The target is a head-tail connector protein from Anaerotignum, and the sequence used here may be a single domain of it.

Target sequence: MKVSEITVKDCLEYCRAEADAETERFLQNALAAAKSYIKSRNAIDDAYMDDHEDLSIVVYILVADMYDNRSMTVTNGKENPTATTILKLHDKNFL

The site is a mostly helical surface, flanked by loops, that meets helices 3 and 4 of a 93-residue minibinder.

Starting binder: SKVEKLRKQLKKTDDPDEAAKLLNQIIDEALAEFKAEKAAAGDDKKKIKEAMLKQNYAIIFSAHRVIMKFGAKLRRKFNDKVANTMQEIMDMV

Structure prediction before any mutation:
Amino acid sequence: MKVSEITVKDCLEYCRAEADAETERFLQNALAAAKSYIKSRNAIDDAYMDDHEDLSIVVYILVADMYDNRSMTVTNGKENPTATTILKLHDKNFL
Amino acid sequence: SKVEKLRKQLKKTDDPDEAAKLLNQIIDEALAEFKAEKAAAGDDKKKIKEAMLKQNYAIIFSAHRVIMKFGAKLRRKFNDKVANTMQEIMDMV
Repeated sequence: MKVSEITVKDCLEYCRAEADAETERFLQNALAAAKSYIKSRNAIDDAYMDDHEDLSIVVYILVADMYDNRSMTVTNGKENPTATTILKLHDKNFL
Repeated sequence: SKVEKLRKQLKKTDDPDEAAKLLNQIIDEALAEFKAEKAAAGDDKKKIKEAMLKQNYAIIFSAHRVIMKFGAKLRRKFNDKVANTMQEIMDMV
């Protein structure tokens, strides 16, 4: 699944969240924040993210962390270690 | 490869306890296979990087499949093992 194909419904299922208007609005904003975070952190664009399906896993992780903490802060001072490890594969000088 | 056989079994598994066992095996075997591939590659850094990517992708996509199918308890259970094993493989490159 490409990053651009991830829906709010997909995020609800991943988080095991109840489908109500408040939760869906939260997840819609969390999904946008996760994408912006990845693009800024790794200096990449939407096309790059859609070409690398492992980045979809990072989006899910970040959305789930924001949902679990009820915070729009993508990291709360500490990036998720699995997300960090995947994102390192996409650091400019790693590959 | 043994990793690919285990991943095929994981796709067919409907039991969360069996899926957890298979995921543990996939992570452990991916590390073992990487070490063998690194040893066989010698000084060929391109082959070593390709082996690292193959095994790390096997780990993370297998973990994601388990989490998507069986839920958040397994996400928290495996988060450290996935990250630590992927990092160990990356450190050997």

On the target, I57, Y60, I61, I86 and L89 supply nonpolar surface, which extends to F94 and L95 at the C-terminus. The site also includes Y14 and R16, the stretch from N80 to T82, and the acidic E53, D54, D65 and D68. All structures and outcomes here are computer predictions from a model of the interface, not measurements of binding. Each candidate makes one mutation in the binder and is compared with the baseline, the best design up to that point.

Y57H, in helix 3, gives a predicted gain and becomes the baseline. Tyrosine and histidine both lie against the target's D54 and hydrogen-bond to it, so the contacts do not explain the difference. The smaller ring may simply fit more easily beside the carboxylate.

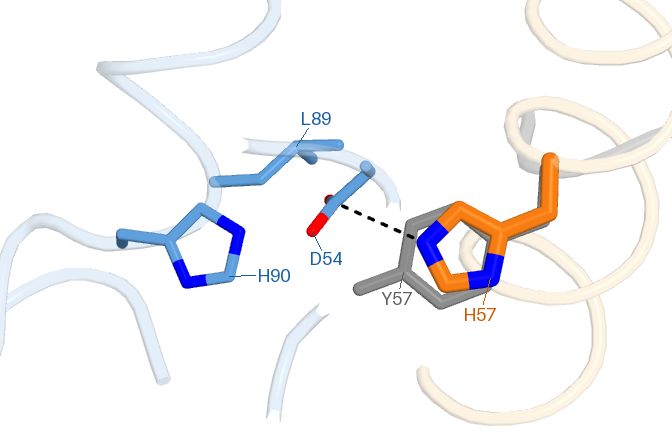
Y57H near target D54, L89 and H90, with the old side chain gray, the new one orange and target residues blue. Here and below, any dashes link polar atoms that lie close in one sampled model; the text follows the consensus of the predictions, so the two can differ.

H64M, further along helix 3, is computed to be strongly unfavorable. Histidine rests against target Y14, I57 and Y60, whereas methionine misses Y14. Hydrogen bonds from binder H57 to D54 and from the M68 backbone to R16 also disappear. A flexible chain may be a poor substitute for a flat, polar ring between the tyrosines.

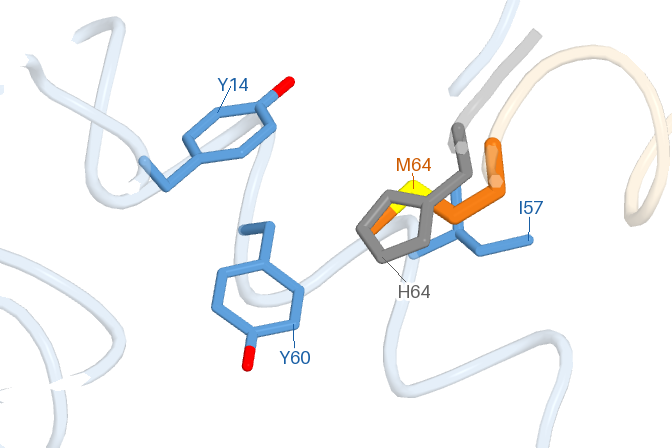
H64M with target Y14, I57 and Y60.

With H57N, the modelled interface deteriorates, and histidine stays. Asparagine can donate hydrogen bonds, but here it makes no lasting contact with D54 or any other target residue. Both rings reach D54, which suggests that the amide is too short.

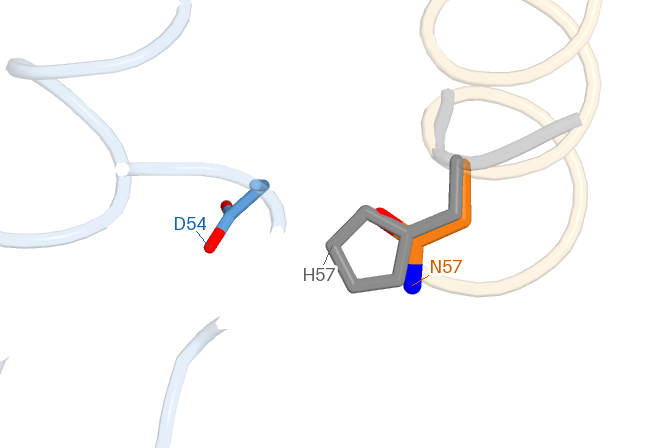
H57N beside target D54.

G71W, in the loop between helices 3 and 4, brings a large predicted loss. Glycine only grazes target R16, while tryptophan lies against it. Indole and arginine often pair well, so the new contact does not account for the result. The turn may be unable to accommodate so much bulk.

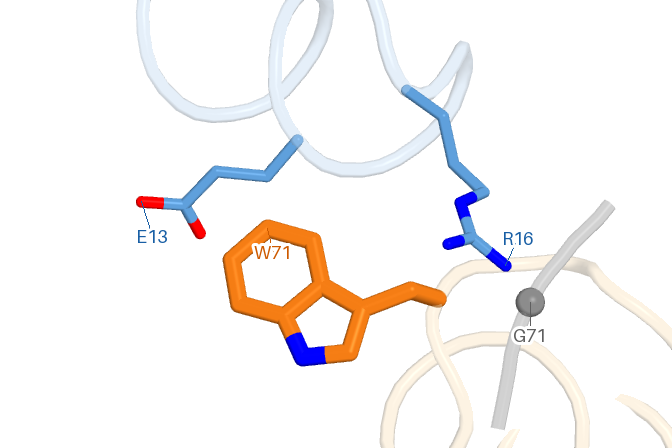
G71W with target E13 and R16.

A63M is computed to be favorable and joins H57 in the baseline. Alanine at this helix 3 position has no steady partner, but methionine reaches target T82, and binder M86 now also meets L89. The longer side chain probably fills space that alanine leaves empty.

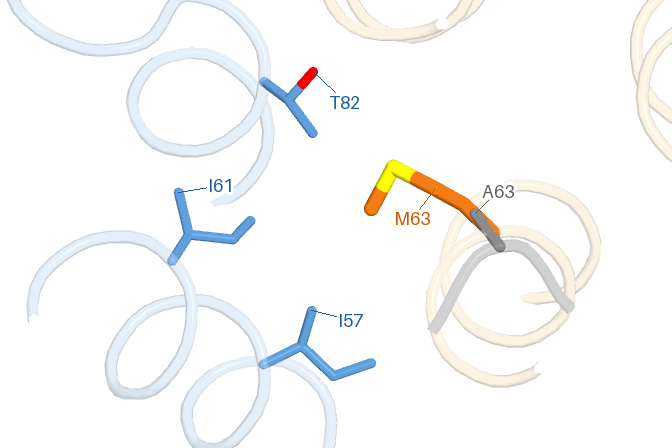
A63M with target I57, I61 and T82.

M63Y produces a predicted loss, so methionine is kept. Tyrosine also touches target T82, so reaching that residue is not sufficient. Methionine can plausibly bend to fit a space that suits a broad, rigid ring less well.

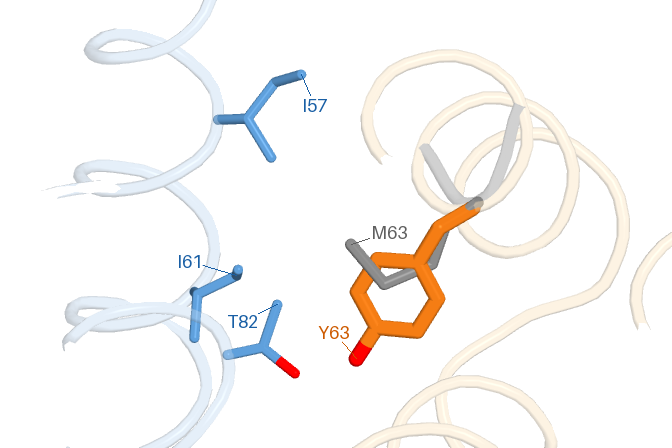
M63Y with target I57, I61 and T82.

R75W, in helix 4, is computed to be unfavorable. Arginine forms salt bridges with target D65 and D68, which tryptophan exchanges for nonpolar contact with I61. Binder H64 also loses touch with Y14. The added packing apparently does not repay the loss of charge pairing at this acidic patch.

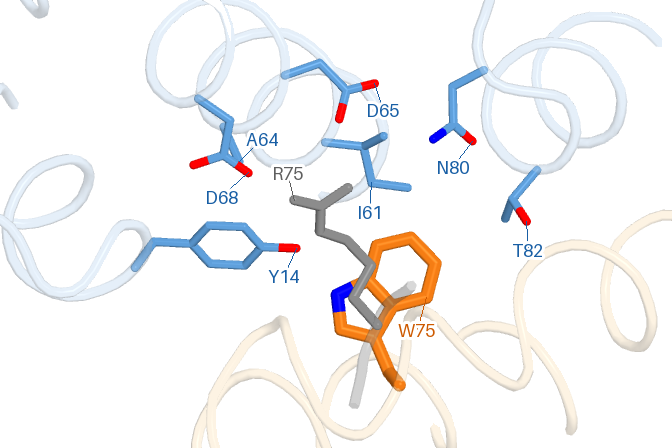
R75W among target Y14, I61, A64, D65, D68, N80 and T82.

K49Q leaves the prediction about the same and is not adopted. The helix 3 lysine lies along target L95 and hydrogen-bonds to its backbone, while glutamine only brushes F94 and L95. That attachment to the end of the target chain seems to contribute little.

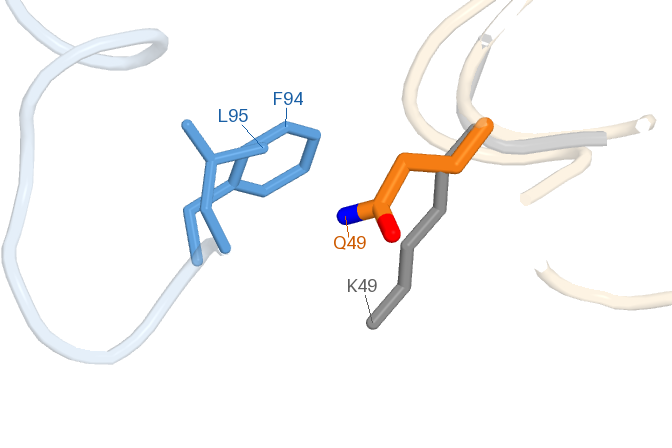
K49Q near target F94 and L95.

With I67G, late in helix 3, the modelled interface improves, and the mutation is carried forward. Isoleucine presses against target Y14, which glycine scarcely reaches, and the surrounding contacts rearrange. Binder A72 gains a backbone-to-backbone hydrogen bond with Y14, M68 meets Y60, and the backbone bond to R16 passes from M68 to K69. Meanwhile, binder H64 leaves Y14 and H57 loses its bond to D54. Glycine usually costs helix stability, but removing the branched side chain may let this end of the helix settle closer to the target.

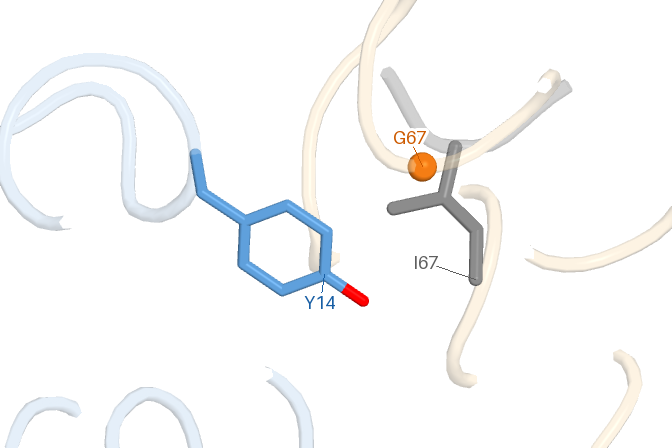
I67G beside target Y14.

H64I gives a predicted loss. In this baseline, histidine contacts target I57 and Y60. Isoleucine keeps I57 and trades Y60 for Y14, and the bond from binder H57 to D54 returns. Methionine and isoleucine miss different tyrosines and both fare worse, which points to histidine's shape or polarity more than to any single contact.

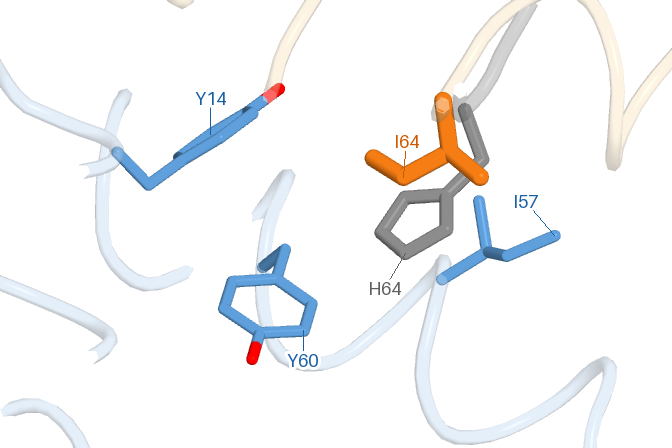
H64I with target Y14, I57 and Y60.

I60F, in helix 3, makes the modelled interface deteriorate sharply. Isoleucine sits against target I57 and I86, and phenylalanine adds D54, V58, I61 and T82. However, binder M68 leaves Y60, and A72 loses both its packing and its backbone bond with Y14. The ring probably overfills the center of the interface and displaces its neighbors, despite touching more of the target.

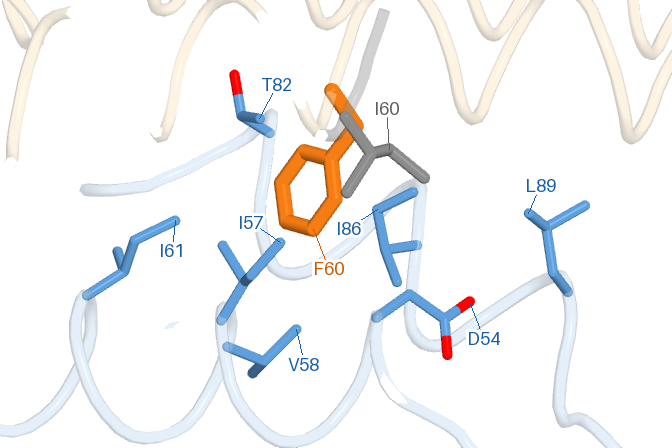
I60F among target D54, I57, V58, I61, T82, I86 and L89.

M52L is computed to be neutral, and the baseline stands. This helix 3 methionine spans target L89 and F94. Leucine retains only F94, while binder K49 picks up contact with L95. Either nonpolar side chain appears adequate at this edge.

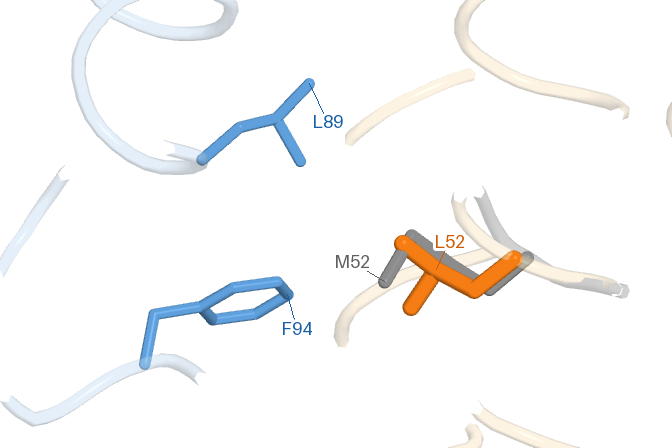
M52L with target L89 and F94.

G71S yields no clear predicted change and is set aside. Serine, like glycine, hardly meets the target. The backbone bond between binder A72 and target Y14 goes, while the M68 and F70 backbones gain bonds to R16, perhaps in compensation. Taken with the tryptophan result, this suggests that the loop needs a small residue, though not necessarily glycine.

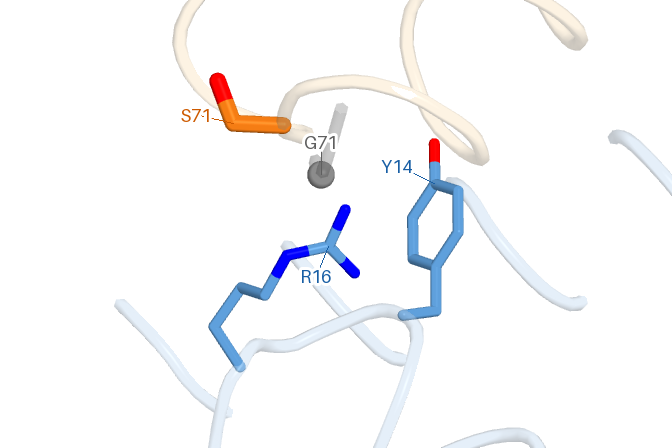
G71S near target Y14 and R16.

After K69Y, at the end of helix 3, predicted binding is much as before, and lysine stays. Both residues bond to target R16 through their backbone, which needs no particular side chain. Binder A72 loses its bond to Y14, while M68 gains one to R16 and I60 meets D54.

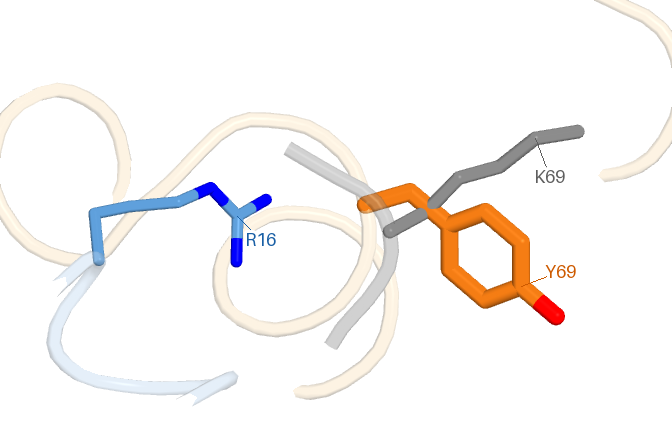
K69Y beside target R16.

K69Q also comes out level with the baseline in the prediction and is not kept. Glutamine preserves the backbone bond to target R16, and the other contacts hold. The lysine's positive charge therefore looks dispensable.

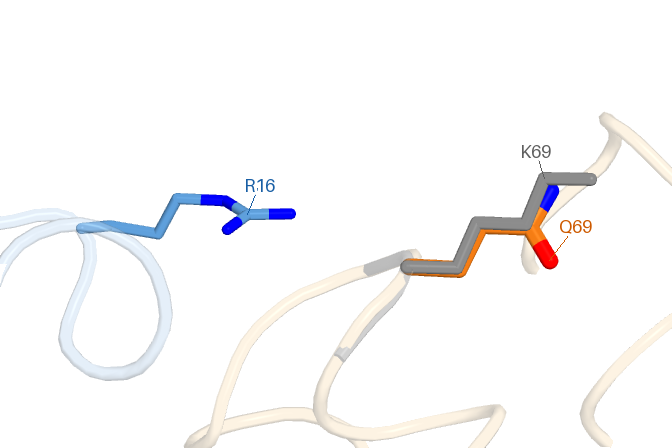
K69Q beside target R16.

N79D, in helix 4, makes little computed difference, so asparagine remains. Aspartate keeps the side-chain and backbone hydrogen bonds to target T82 and adds one to N80. It gives up contact with P81, and binder V82 leaves the target's T82. The shared bonding to threonine may be what matters for these similarly shaped residues.

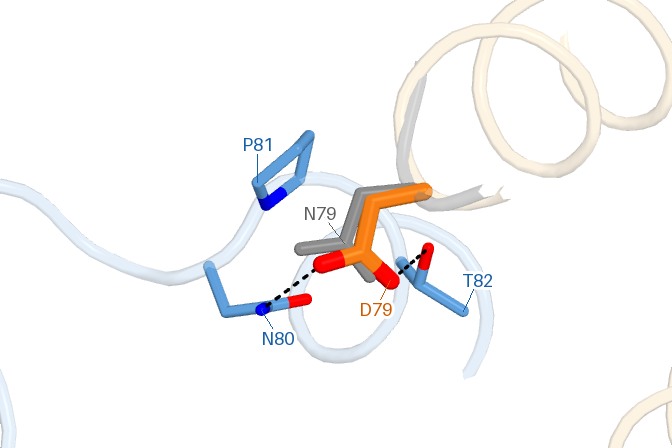
N79D with target N80, P81 and T82.

G67S brings neither a predicted gain nor a loss, and glycine is retained. Serine touches target Y14 and hydrogen-bonds to it, while binder H64 regains Y14 and the M68 backbone regains R16. In exchange, A72 loses its hold on Y14 and M68 leaves Y60. The two arrangements appear to be of similar value.

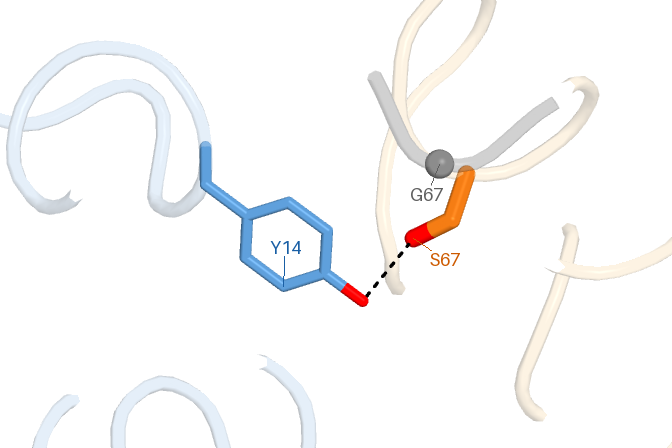
G67S beside target Y14.

G67A is likewise computed to be neutral and is not adopted. Alanine rests on target Y14 without a hydrogen bond, and the neighboring contacts shift as they do with serine. Both match glycine without the bond from binder A72 to Y14, so small size explains the advantage over isoleucine better than that bond does.

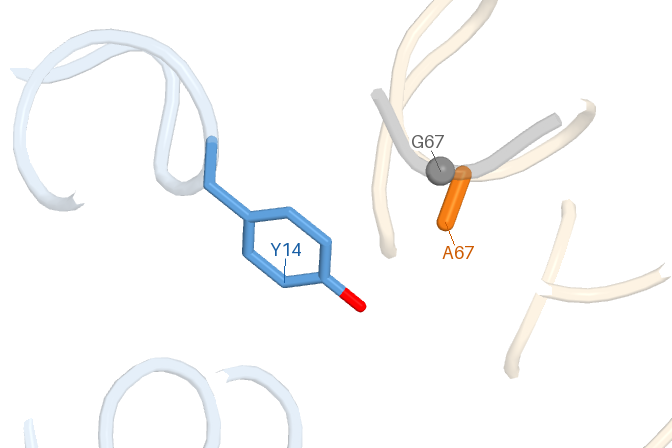
G67A beside target Y14.

With K69R, the modelled interface holds steady and the baseline is unchanged. Arginine makes the same backbone bond to target R16 as lysine, tyrosine and glutamine, consistent with a position that contributes through its main chain.

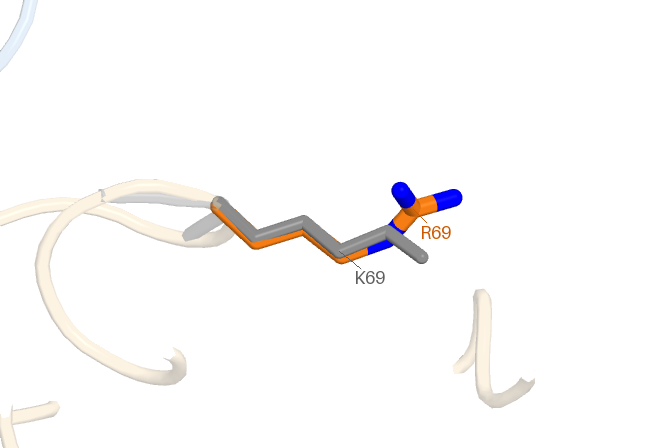
K69R, with no target residue close enough to be drawn.

The best design carries Y57H, A63M and I67G. Together they give a large predicted gain over the start, and the interface is modelled with confidence.

Final binder: SKVEKLRKQLKKTDDPDEAAKLLNQIIDEALAEFKAEKAAAGDDKKKIKEAMLKQNHAIIFSMHRVGMKFGAKLRRKFNDKVANTMQEIMDMV

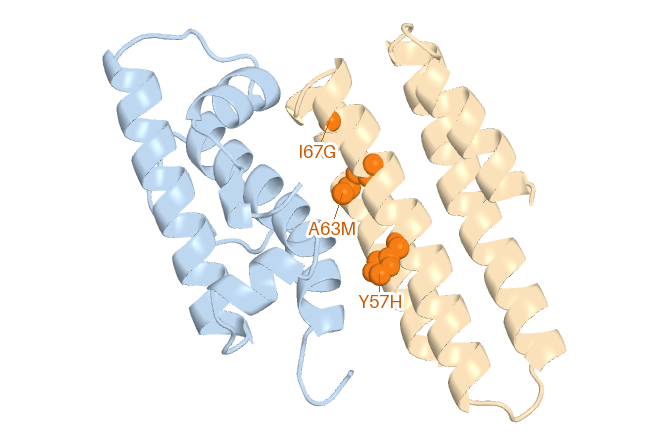
The final complex, with the target pale blue, the binder pale orange and the side chains that differ from the start as orange spheres.

The predictions favor a binder with a closely fitted, mostly nonpolar center on helix 3. Binder I60 suits target I57 and I86, flexible M63 reaches T82, and H64 lies against I57 and Y60, where it is preferred to methionine or isoleucine. Around these, binder F61 covers E53, D54 and I57, and M68 meets Y14 and Y60. Binder M52, M86 and M90 cover the patch around L89 and F94. Of these surrounding positions only 52 is varied, and it accepts leucine. Histidine is the favored residue of those tried at binder position 57, although its bond to D54 is absent from the final model.

At the polar margins, the models favor asparagine or aspartate at binder position 79 to bond with target T82, and positive charge facing D65 and D68. In the final design, binder R76 supplies those salt bridges, while R75 hydrogen-bonds to Y14 and lies against I61. Near target Y14 and R16, small binder residues are preferred: glycine, alanine or serine at 67, and glycine or serine at 71. Position 69 tolerates varied side chains, and 49 accepts glutamine. The changes to avoid are large aromatic residues at binder positions 60, 63, 71 and 75, each of which is computed to be unfavorable even where it adds contact with the target.